# Side-chain swaps in a minibinder against AP-4-A phosphorylase

The target was AP-4-A phosphorylase from Verrucomicrobiota, possibly a single domain of it.

Target sequence: MDILHSYWRMEYIKAPKDEENWESFFATLPDSKNDREALIILREEYSYLLLNKFPYSPGHLLAVPYREAADLTQLEAMERNDLMETITKGKDLLQRAFNPDGFNIGFNLGSASGAGIPKHLHCHIVPRWSNDINFMPVIGQTRVLPQALDETWEHLQDFC

Starting binder: SYTEEEVLQMYEEFRKKVRANPGMSKEEILSLFAKVMEKAGGNEALKFYLLTLFVILMAKLAQ

Backbone model:
Amino acid sequence: MDILHSYWRMEYIKAPKDEENWESFFATLPDSKNDREALIILREEYSYLLLNKFPYSPGHLLAVPYREAADLTQLEAMERNDLMETITKGKDLLQRAFNPDGFNIGFNLGSASGAGIPKHLHCHIVPRWSNDINFMPVIGQTRVLPQALDETWEHLQDFC
Amino acid sequence: SYTEEEVLQMYEEFRKKVRANPGMSKEEILSLFAKVMEKAGGNEALKFYLLTLFVILMAKLAQ
Repeated sequence: MDILHSYWRMEYIKAPKDEENWESFFATLPDSKNDREALIILREEYSYLLLNKFPYSPGHLLAVPYREAADLTQLEAMERNDLMETITKGKDLLQRAFNPDGFNIGFNLGSASGAGIPKHLHCHIVPRWSNDINFMPVIGQTRVLPQALDETWEHLQDFC
Repeated sequence: SYTEEEVLQMYEEFRKKVRANPGMSKEEILSLFAKVMEKAGGNEALKFYLLTLFVILMAKLAQ
């Protein structure tokens, strides 16, 4: 069992029972006046980029359209184009800021995919380091120290 | 067992050693970091924080 699969499964097992409130969260989070507290890295015309509060690896980002949509086909073409640009910028930012060995980028659509918030799609951008990164951060039952997220947010600012 | 503060101090000493020795191999750096990580024991939140600090360090060394 690889570390990425284990973290993903644990996160979704603990996903909140109130999925509608969580989806409302992604739609309302951009209203925040404090990007650092909201973990927002950048804002585009139709989508935004934020640090995942329960990351699989250091620097794990989410690219999220402002509008609640459960599937890619529910977005307008210009919204999908903007989302792809946001994903691209997020990947490039992580490459410059962390020089990872690779990425897993993708969506978990529908409940069978293990999506925690199936009503509001979001793209995971997960930087990966080779097998020598076997230091096993296990995110599931332990809370991430706020300092880890804050240090990551601060570091990324130098590359925005 | 070690407190979070003690482990973070051990990380700081590791960081200083790495920065003071620019010729240190990646294998040696990883070995020294692994020893710090072991001191965190079962504290997964601390381990993730140490990993975050470590990948930032390695990124800065590669620049």

All structures and binding effects here came from computation, and none was measured.

## Step 1: L30R, I56T, Q63A

Binder Leu30 lay against target Asp132 and Phe135, Ile56 against Phe98, Glu151 and His155, and Gln63 grazed Phe159. In the prediction, L30R, I56T and Q63A together appeared to impair binding, so the starting design remained the baseline. The variant could not be placed reliably on the target. Losing hydrophobic surface may have hurt, but no single swap could be blamed.

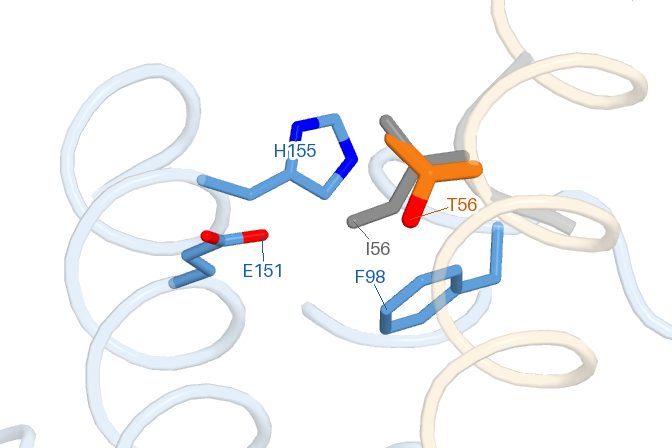
I56T beside target Phe98, Glu151 and His155, with the old side chain gray, the new one orange and target residues blue. Dashes in these pictures mark polar contacts in a single prediction; only those that persist from model to model count as bonds in the text.

## Step 2: L51W

Binder Leu51 touched only target Pro58. With L51W, the complex was predicted to form more readily, and this became the baseline. The tryptophan kept Pro58 and added target Ser57, Trp129, Asp132, Phe135 and Met136. Binder Thr52 also reached Pro58, while Leu30 left Asp132. The broad indole ring probably filled space that leucine had left empty.

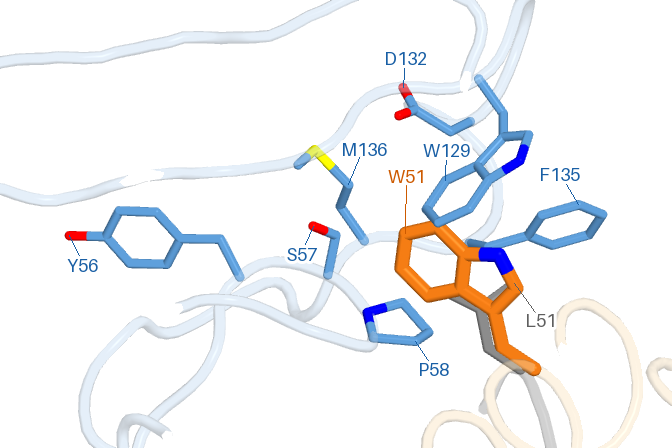
L51W among target Ser57, Pro58, Trp129, Asp132, Phe135 and Met136.

## Step 3: L46I

Binder Leu46 only brushed target Leu145. Once L46I was introduced, the modelled binder held the target about as before, and the baseline stood. Isoleucine made the same glancing contact, suggesting a peripheral position.

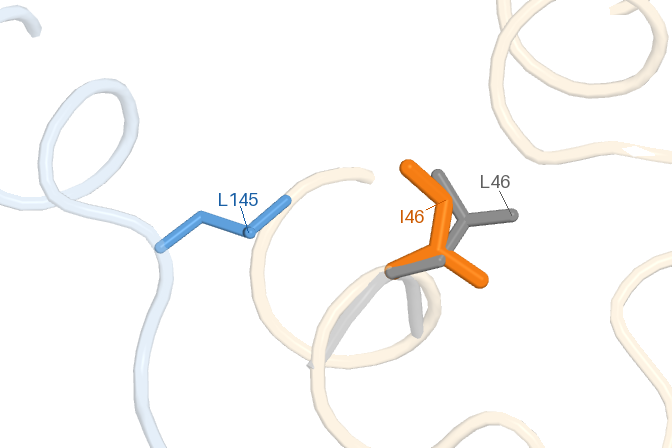
L46I near target Leu145.

## Step 4: L30I, L46R, L53K

Binder Leu30 now had no lasting target contact, Leu46 brushed target Leu145, and Leu53 rested on Glu151. Predicted binding after L30I, L46R and L53K remained comparable, so none was kept. Ile30 and Arg46 stayed marginal. Lys53 formed a salt bridge with target Glu151, which also gained a hydrogen bond and packing from binder Tyr49 but lost Ile56. These changes may have offset one another.

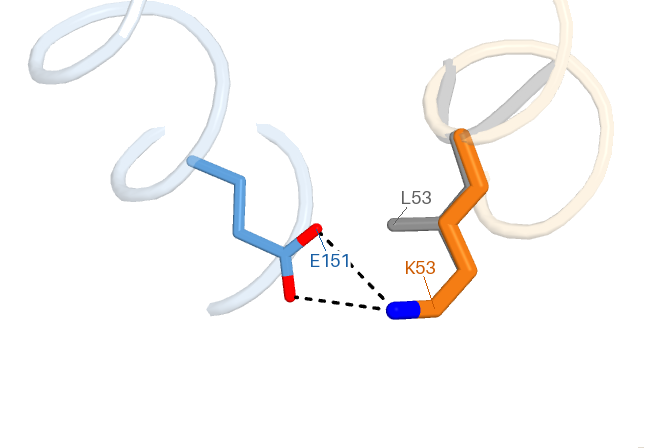
L53K beside target Glu151.

## Step 5: V55A

Binder Val55 sat against target Pro58, Phe98 and Trp129. The V55A variant was predicted to perform on par with the baseline and was set aside. Alanine kept the same neighbors, although binder Lys60 lost contact with target His155. Valine's branches apparently contributed little.

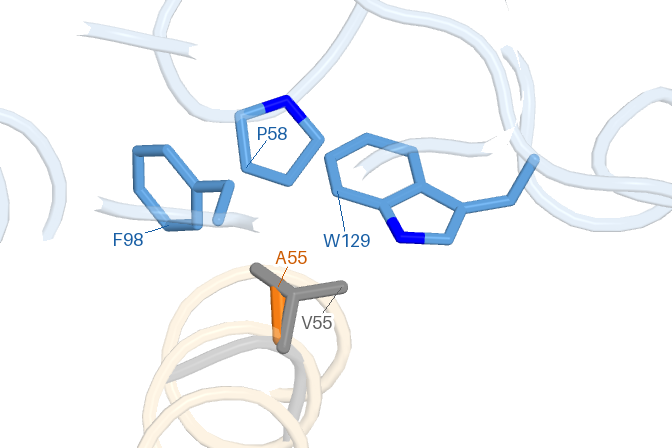
V55A with target Pro58, Phe98 and Trp129.

## Step 6: Y49L, V55M

Binder Tyr49 covered target Leu145, Gln147 and Ala148, and Val55 met Pro58, Phe98 and Trp129. Given Y49L and V55M, the model expected improved binding, and both entered the baseline. Each new residue kept those partners, while binder Trp51 lost target Trp129. Leucine and flexible methionine may have fitted these largely nonpolar surfaces more closely, but the contacts did not explain the gain or apportion it.

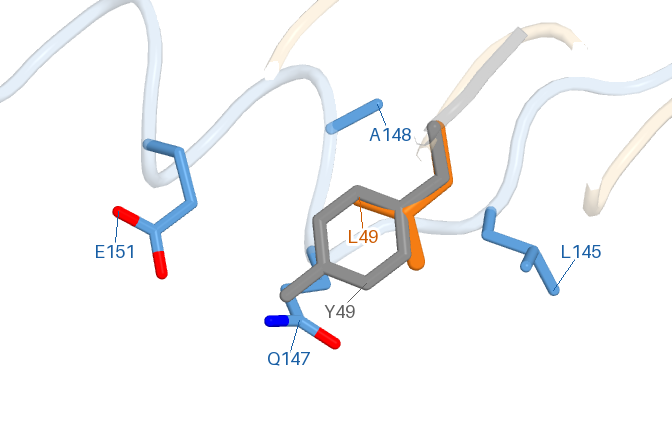
Y49L beside target Leu145, Gln147, Ala148 and Glu151.

## Step 7: E4M, M37F, L53K

Binder Glu4 skimmed target Leu145, Met37 leaned on Phe135, and Leu53 on Glu151. E4M, M37F and L53K appeared to improve computed binding and were carried forward. Met4 remained marginal, Phe37 set an aromatic ring against target Phe135, and Lys53 both packed against Glu151 and formed a salt bridge with it. The ring and the charge pair were each plausible contributors, though L53K had brought no net gain in step 4's combination.

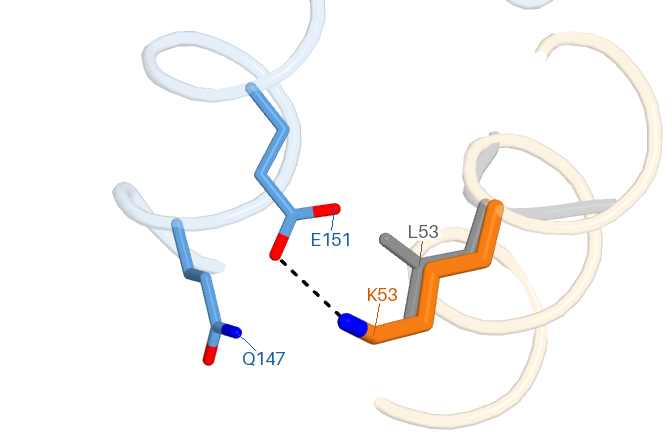
L53K near target Gln147 and Glu151.

## Step 8: L49Y, W51L, K53L

Binder Leu49 touched target Leu145, Gln147 and Ala148; Trp51 spanned Ser57, Pro58, Asp132, Phe135 and Met136; and Lys53 paired with Glu151. With the reversions L49Y, W51L and K53L, the complex was predicted to form far less readily, and the baseline held. Tyr49 added contact with target Glu151, but Leu51 lost Ser57 and Asp132, and Leu53 could not keep the salt bridge. Step 2 suggested that removing tryptophan accounted for part of the drop.

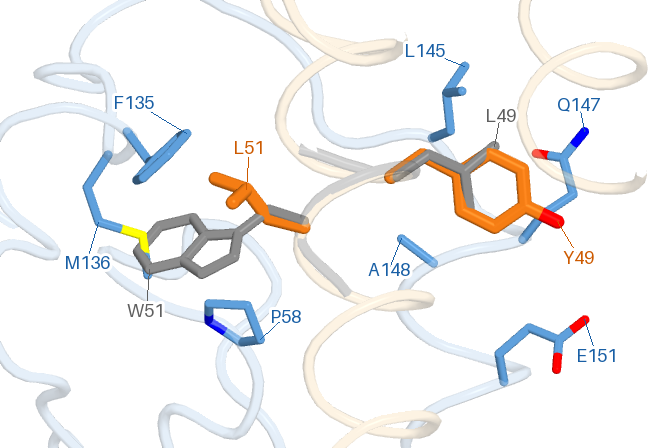
W51L and L49Y with target Pro58, Phe135, Met136, Leu145, Gln147, Ala148 and Glu151.

## Step 9: L30K, K60R

In the baseline, binder Leu30 touched target Phe135 and Lys60 lay on His155. Once L30K and K60R were made, predicted binding was much as before, and neither was retained. Lys30 had no stable partner, and Arg60 traded target His155 for a salt bridge with Asp158. Either both changes were minor or they balanced out.

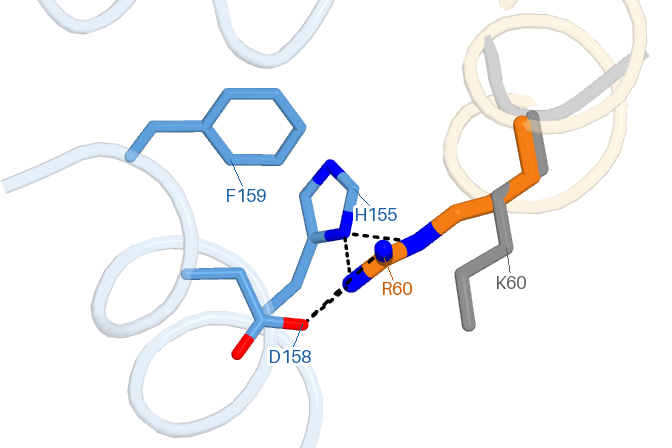
K60R near target His155, Asp158 and Phe159.

## Step 10: K60N

Binder Lys60 rested against target His155. Modelled binding after K60N remained comparable, leaving the baseline unchanged. The shorter asparagine hardly reached the histidine, so that contact probably mattered little.

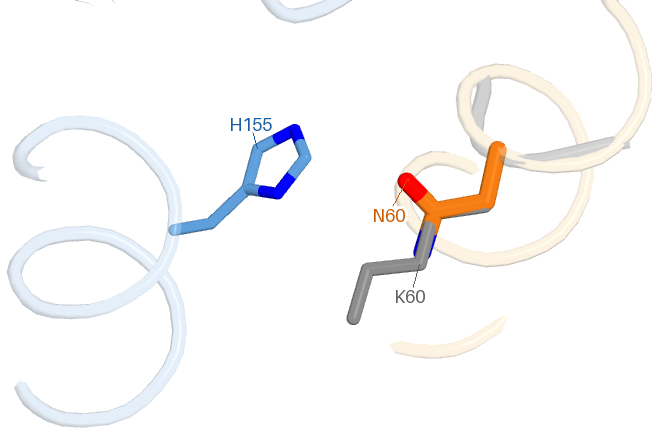
K60N beside target His155.

## Step 11: I56P

Binder Ile56, in the third helix, contacted target Phe98, Glu151 and His155. The I56P variant was predicted to perform far worse than the baseline and was dropped. Proline lost target Glu151. Binder Leu30, Lys53 and Met55 lost their packing on target Phe135, Glu151 and Pro58, respectively, although Trp51 regained Trp129. Proline cannot donate a backbone hydrogen bond and likely distorted the main binding helix.

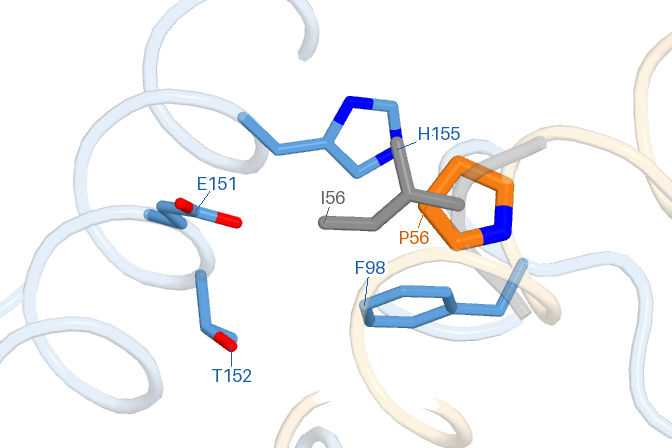
I56P with target Phe98, Glu151, Thr152 and His155.

## Step 12: L49V

Binder Leu49 lay across target Leu145, Gln147 and Ala148. Given L49V, the model expected greatly diminished binding, so leucine stayed. Valine reached only Leu145, and binder Glu44 gained packing on target Val138 and a hydrogen bond to its backbone without making up the loss. Valine was probably too short, and its branching near the backbone also suits helices less well.

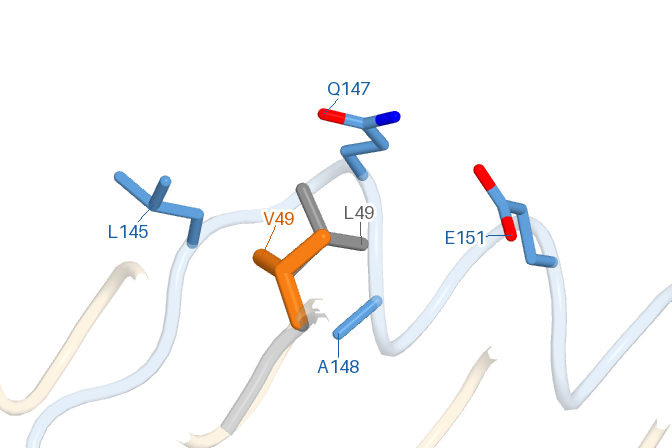
L49V near target Leu145, Gln147, Ala148 and Glu151.

## Step 13: E44N, L49K, W51Y

Binder Glu44 touched target Thr142, Leu49 covered Leu145, Gln147 and Ala148, and Trp51 met Ser57, Pro58, Asp132, Phe135 and Met136. E44N, L49K and W51Y appeared to impair predicted binding severely and were discarded. Asn44 shifted to target Pro137, Lys49 gave up Gln147 while forming a salt bridge with Glu151, and Tyr51 lost Ser57 and Asp132. Binder Thr52 also left target Ala148. The charge pair seemingly could not replace the lost packing, though individual effects were unresolved.

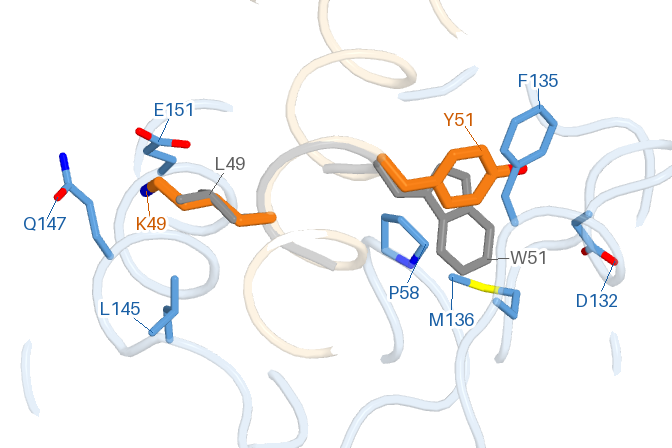
W51Y and L49K with target Pro58, Asp132, Phe135, Met136, Leu145, Gln147 and Glu151.

## Step 14: A45W

Binder Ala45 sat against target Leu145. With A45W, the complex was predicted to form less readily, and the baseline was kept. Tryptophan retained Leu145 and hydrogen-bonded to the backbone of target Arg143. The contacts did not account for the decline, though the rigid ring may have been awkward to accommodate against this loop.

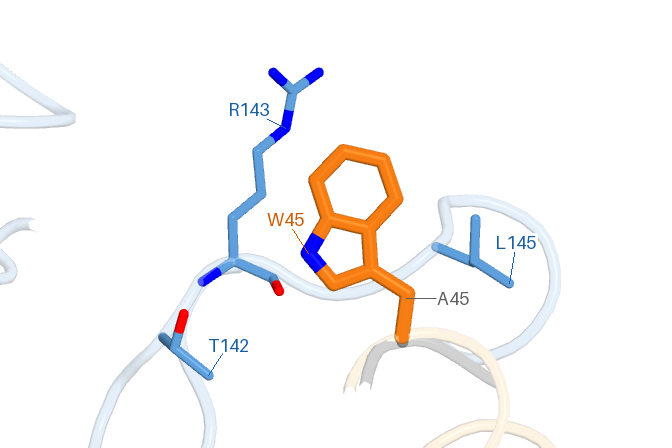
A45W beside target Thr142, Arg143 and Leu145.

## Step 15: F37V

Binder Phe37, in the second helix, pressed on target Phe135. Once F37V was introduced, the modelled binder held the target more loosely, so phenylalanine stayed. Valine scarcely reached Phe135, and binder Leu30 lost it too. Covering this target ring seemed to require a larger side chain.

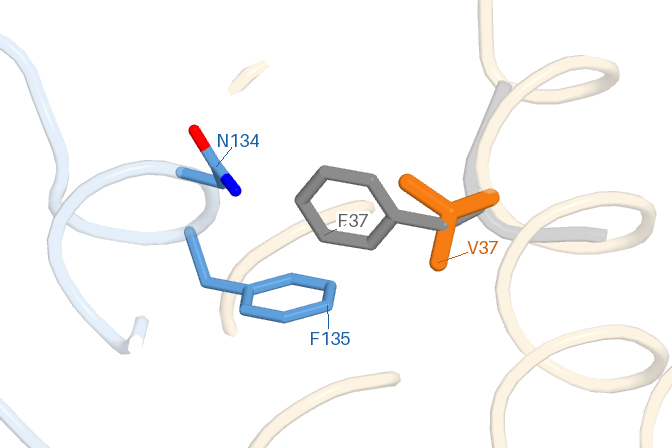
F37V near target Asn134 and Phe135.

## Step 16: L49H

Binder Leu49 again began against target Leu145, Gln147 and Ala148. Predicted binding after L49H deteriorated, and the swap was not kept. Histidine preserved those contacts and hydrogen-bonded to target Glu151, but binder Thr52 lost target Ala148. Reach alone was apparently insufficient, and a polar ring probably suited this patch less well than leucine.

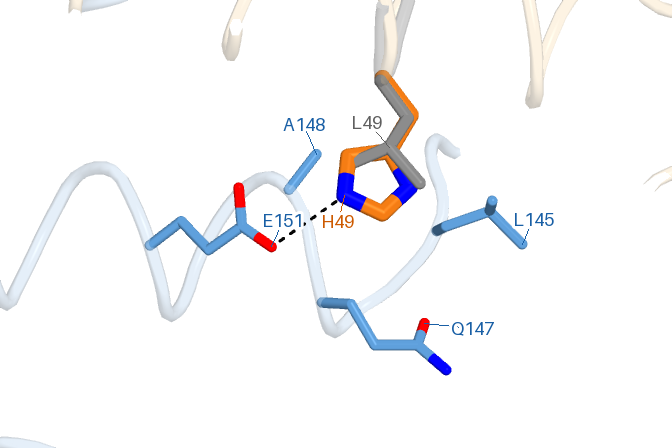
L49H with target Leu145, Gln147, Ala148 and Glu151.

## Step 17: A45M

Binder Ala45 contacted only target Leu145. The A45M variant was predicted to perform on par with the baseline and was not adopted. Methionine added target Val144 to no evident benefit. Its flexibility may have let it fit where tryptophan was costly.

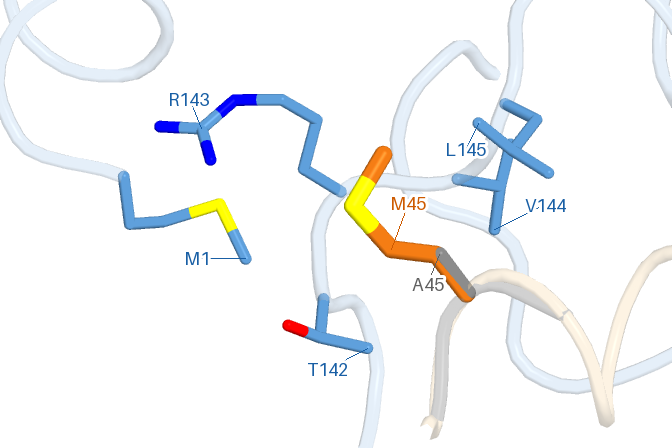
A45M among target Thr142, Arg143, Val144 and Leu145.

## What the predictions favored

The best design was the baseline from step 7, carrying E4M, M37F, Y49L, L51W, L53K and V55M. It had a confidently modelled interface and was predicted to bind far better than the starting design.

Final binder: SYTMEEVLQMYEEFRKKVRANPGMSKEEILSLFAKVFEKAGGNEALKFLLWTKFMILMAKLAQ

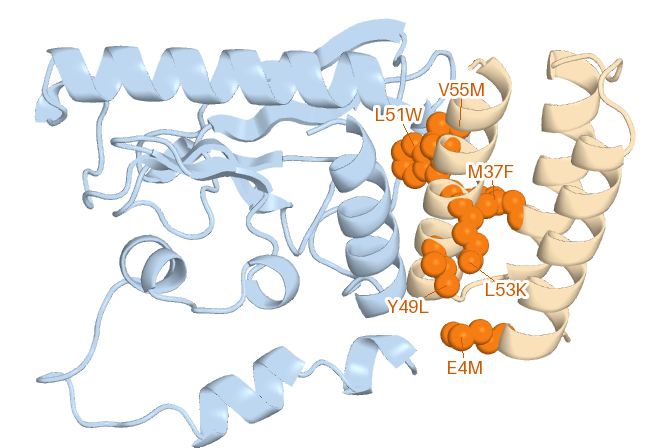
The final complex, with the target pale blue, the binder pale orange and side chains that differ from the start as orange spheres.

The predictions favored an unbroken third helix with a largely hydrophobic face. The clearest preferences were tryptophan at binder position 51, spanning the target from Pro58 to Phe135; leucine at 49, covering target Leu145, Gln147 and Ala148; and a large residue such as phenylalanine at 37, against target Phe135. Binder Ile56 lay against target Phe98, Glu151 and His155, while Phe33, Phe48, Thr52 and Ala59 supplied further packing but were never varied.

Binder Lys53 complemented target Glu151 and Met55 met target Pro58, Phe98 and Trp129, although both improved predicted binding only in combinations. Binder positions 30, 46 and 60 seemed fairly tolerant, and 45 accepted alanine or methionine.

The predictions argued against proline at binder position 56, short or polar residues at 49, valine at 37 and tryptophan at 45. Extra hydrogen bonds and salt bridges did not reliably help, and close nonpolar fit appeared to matter more.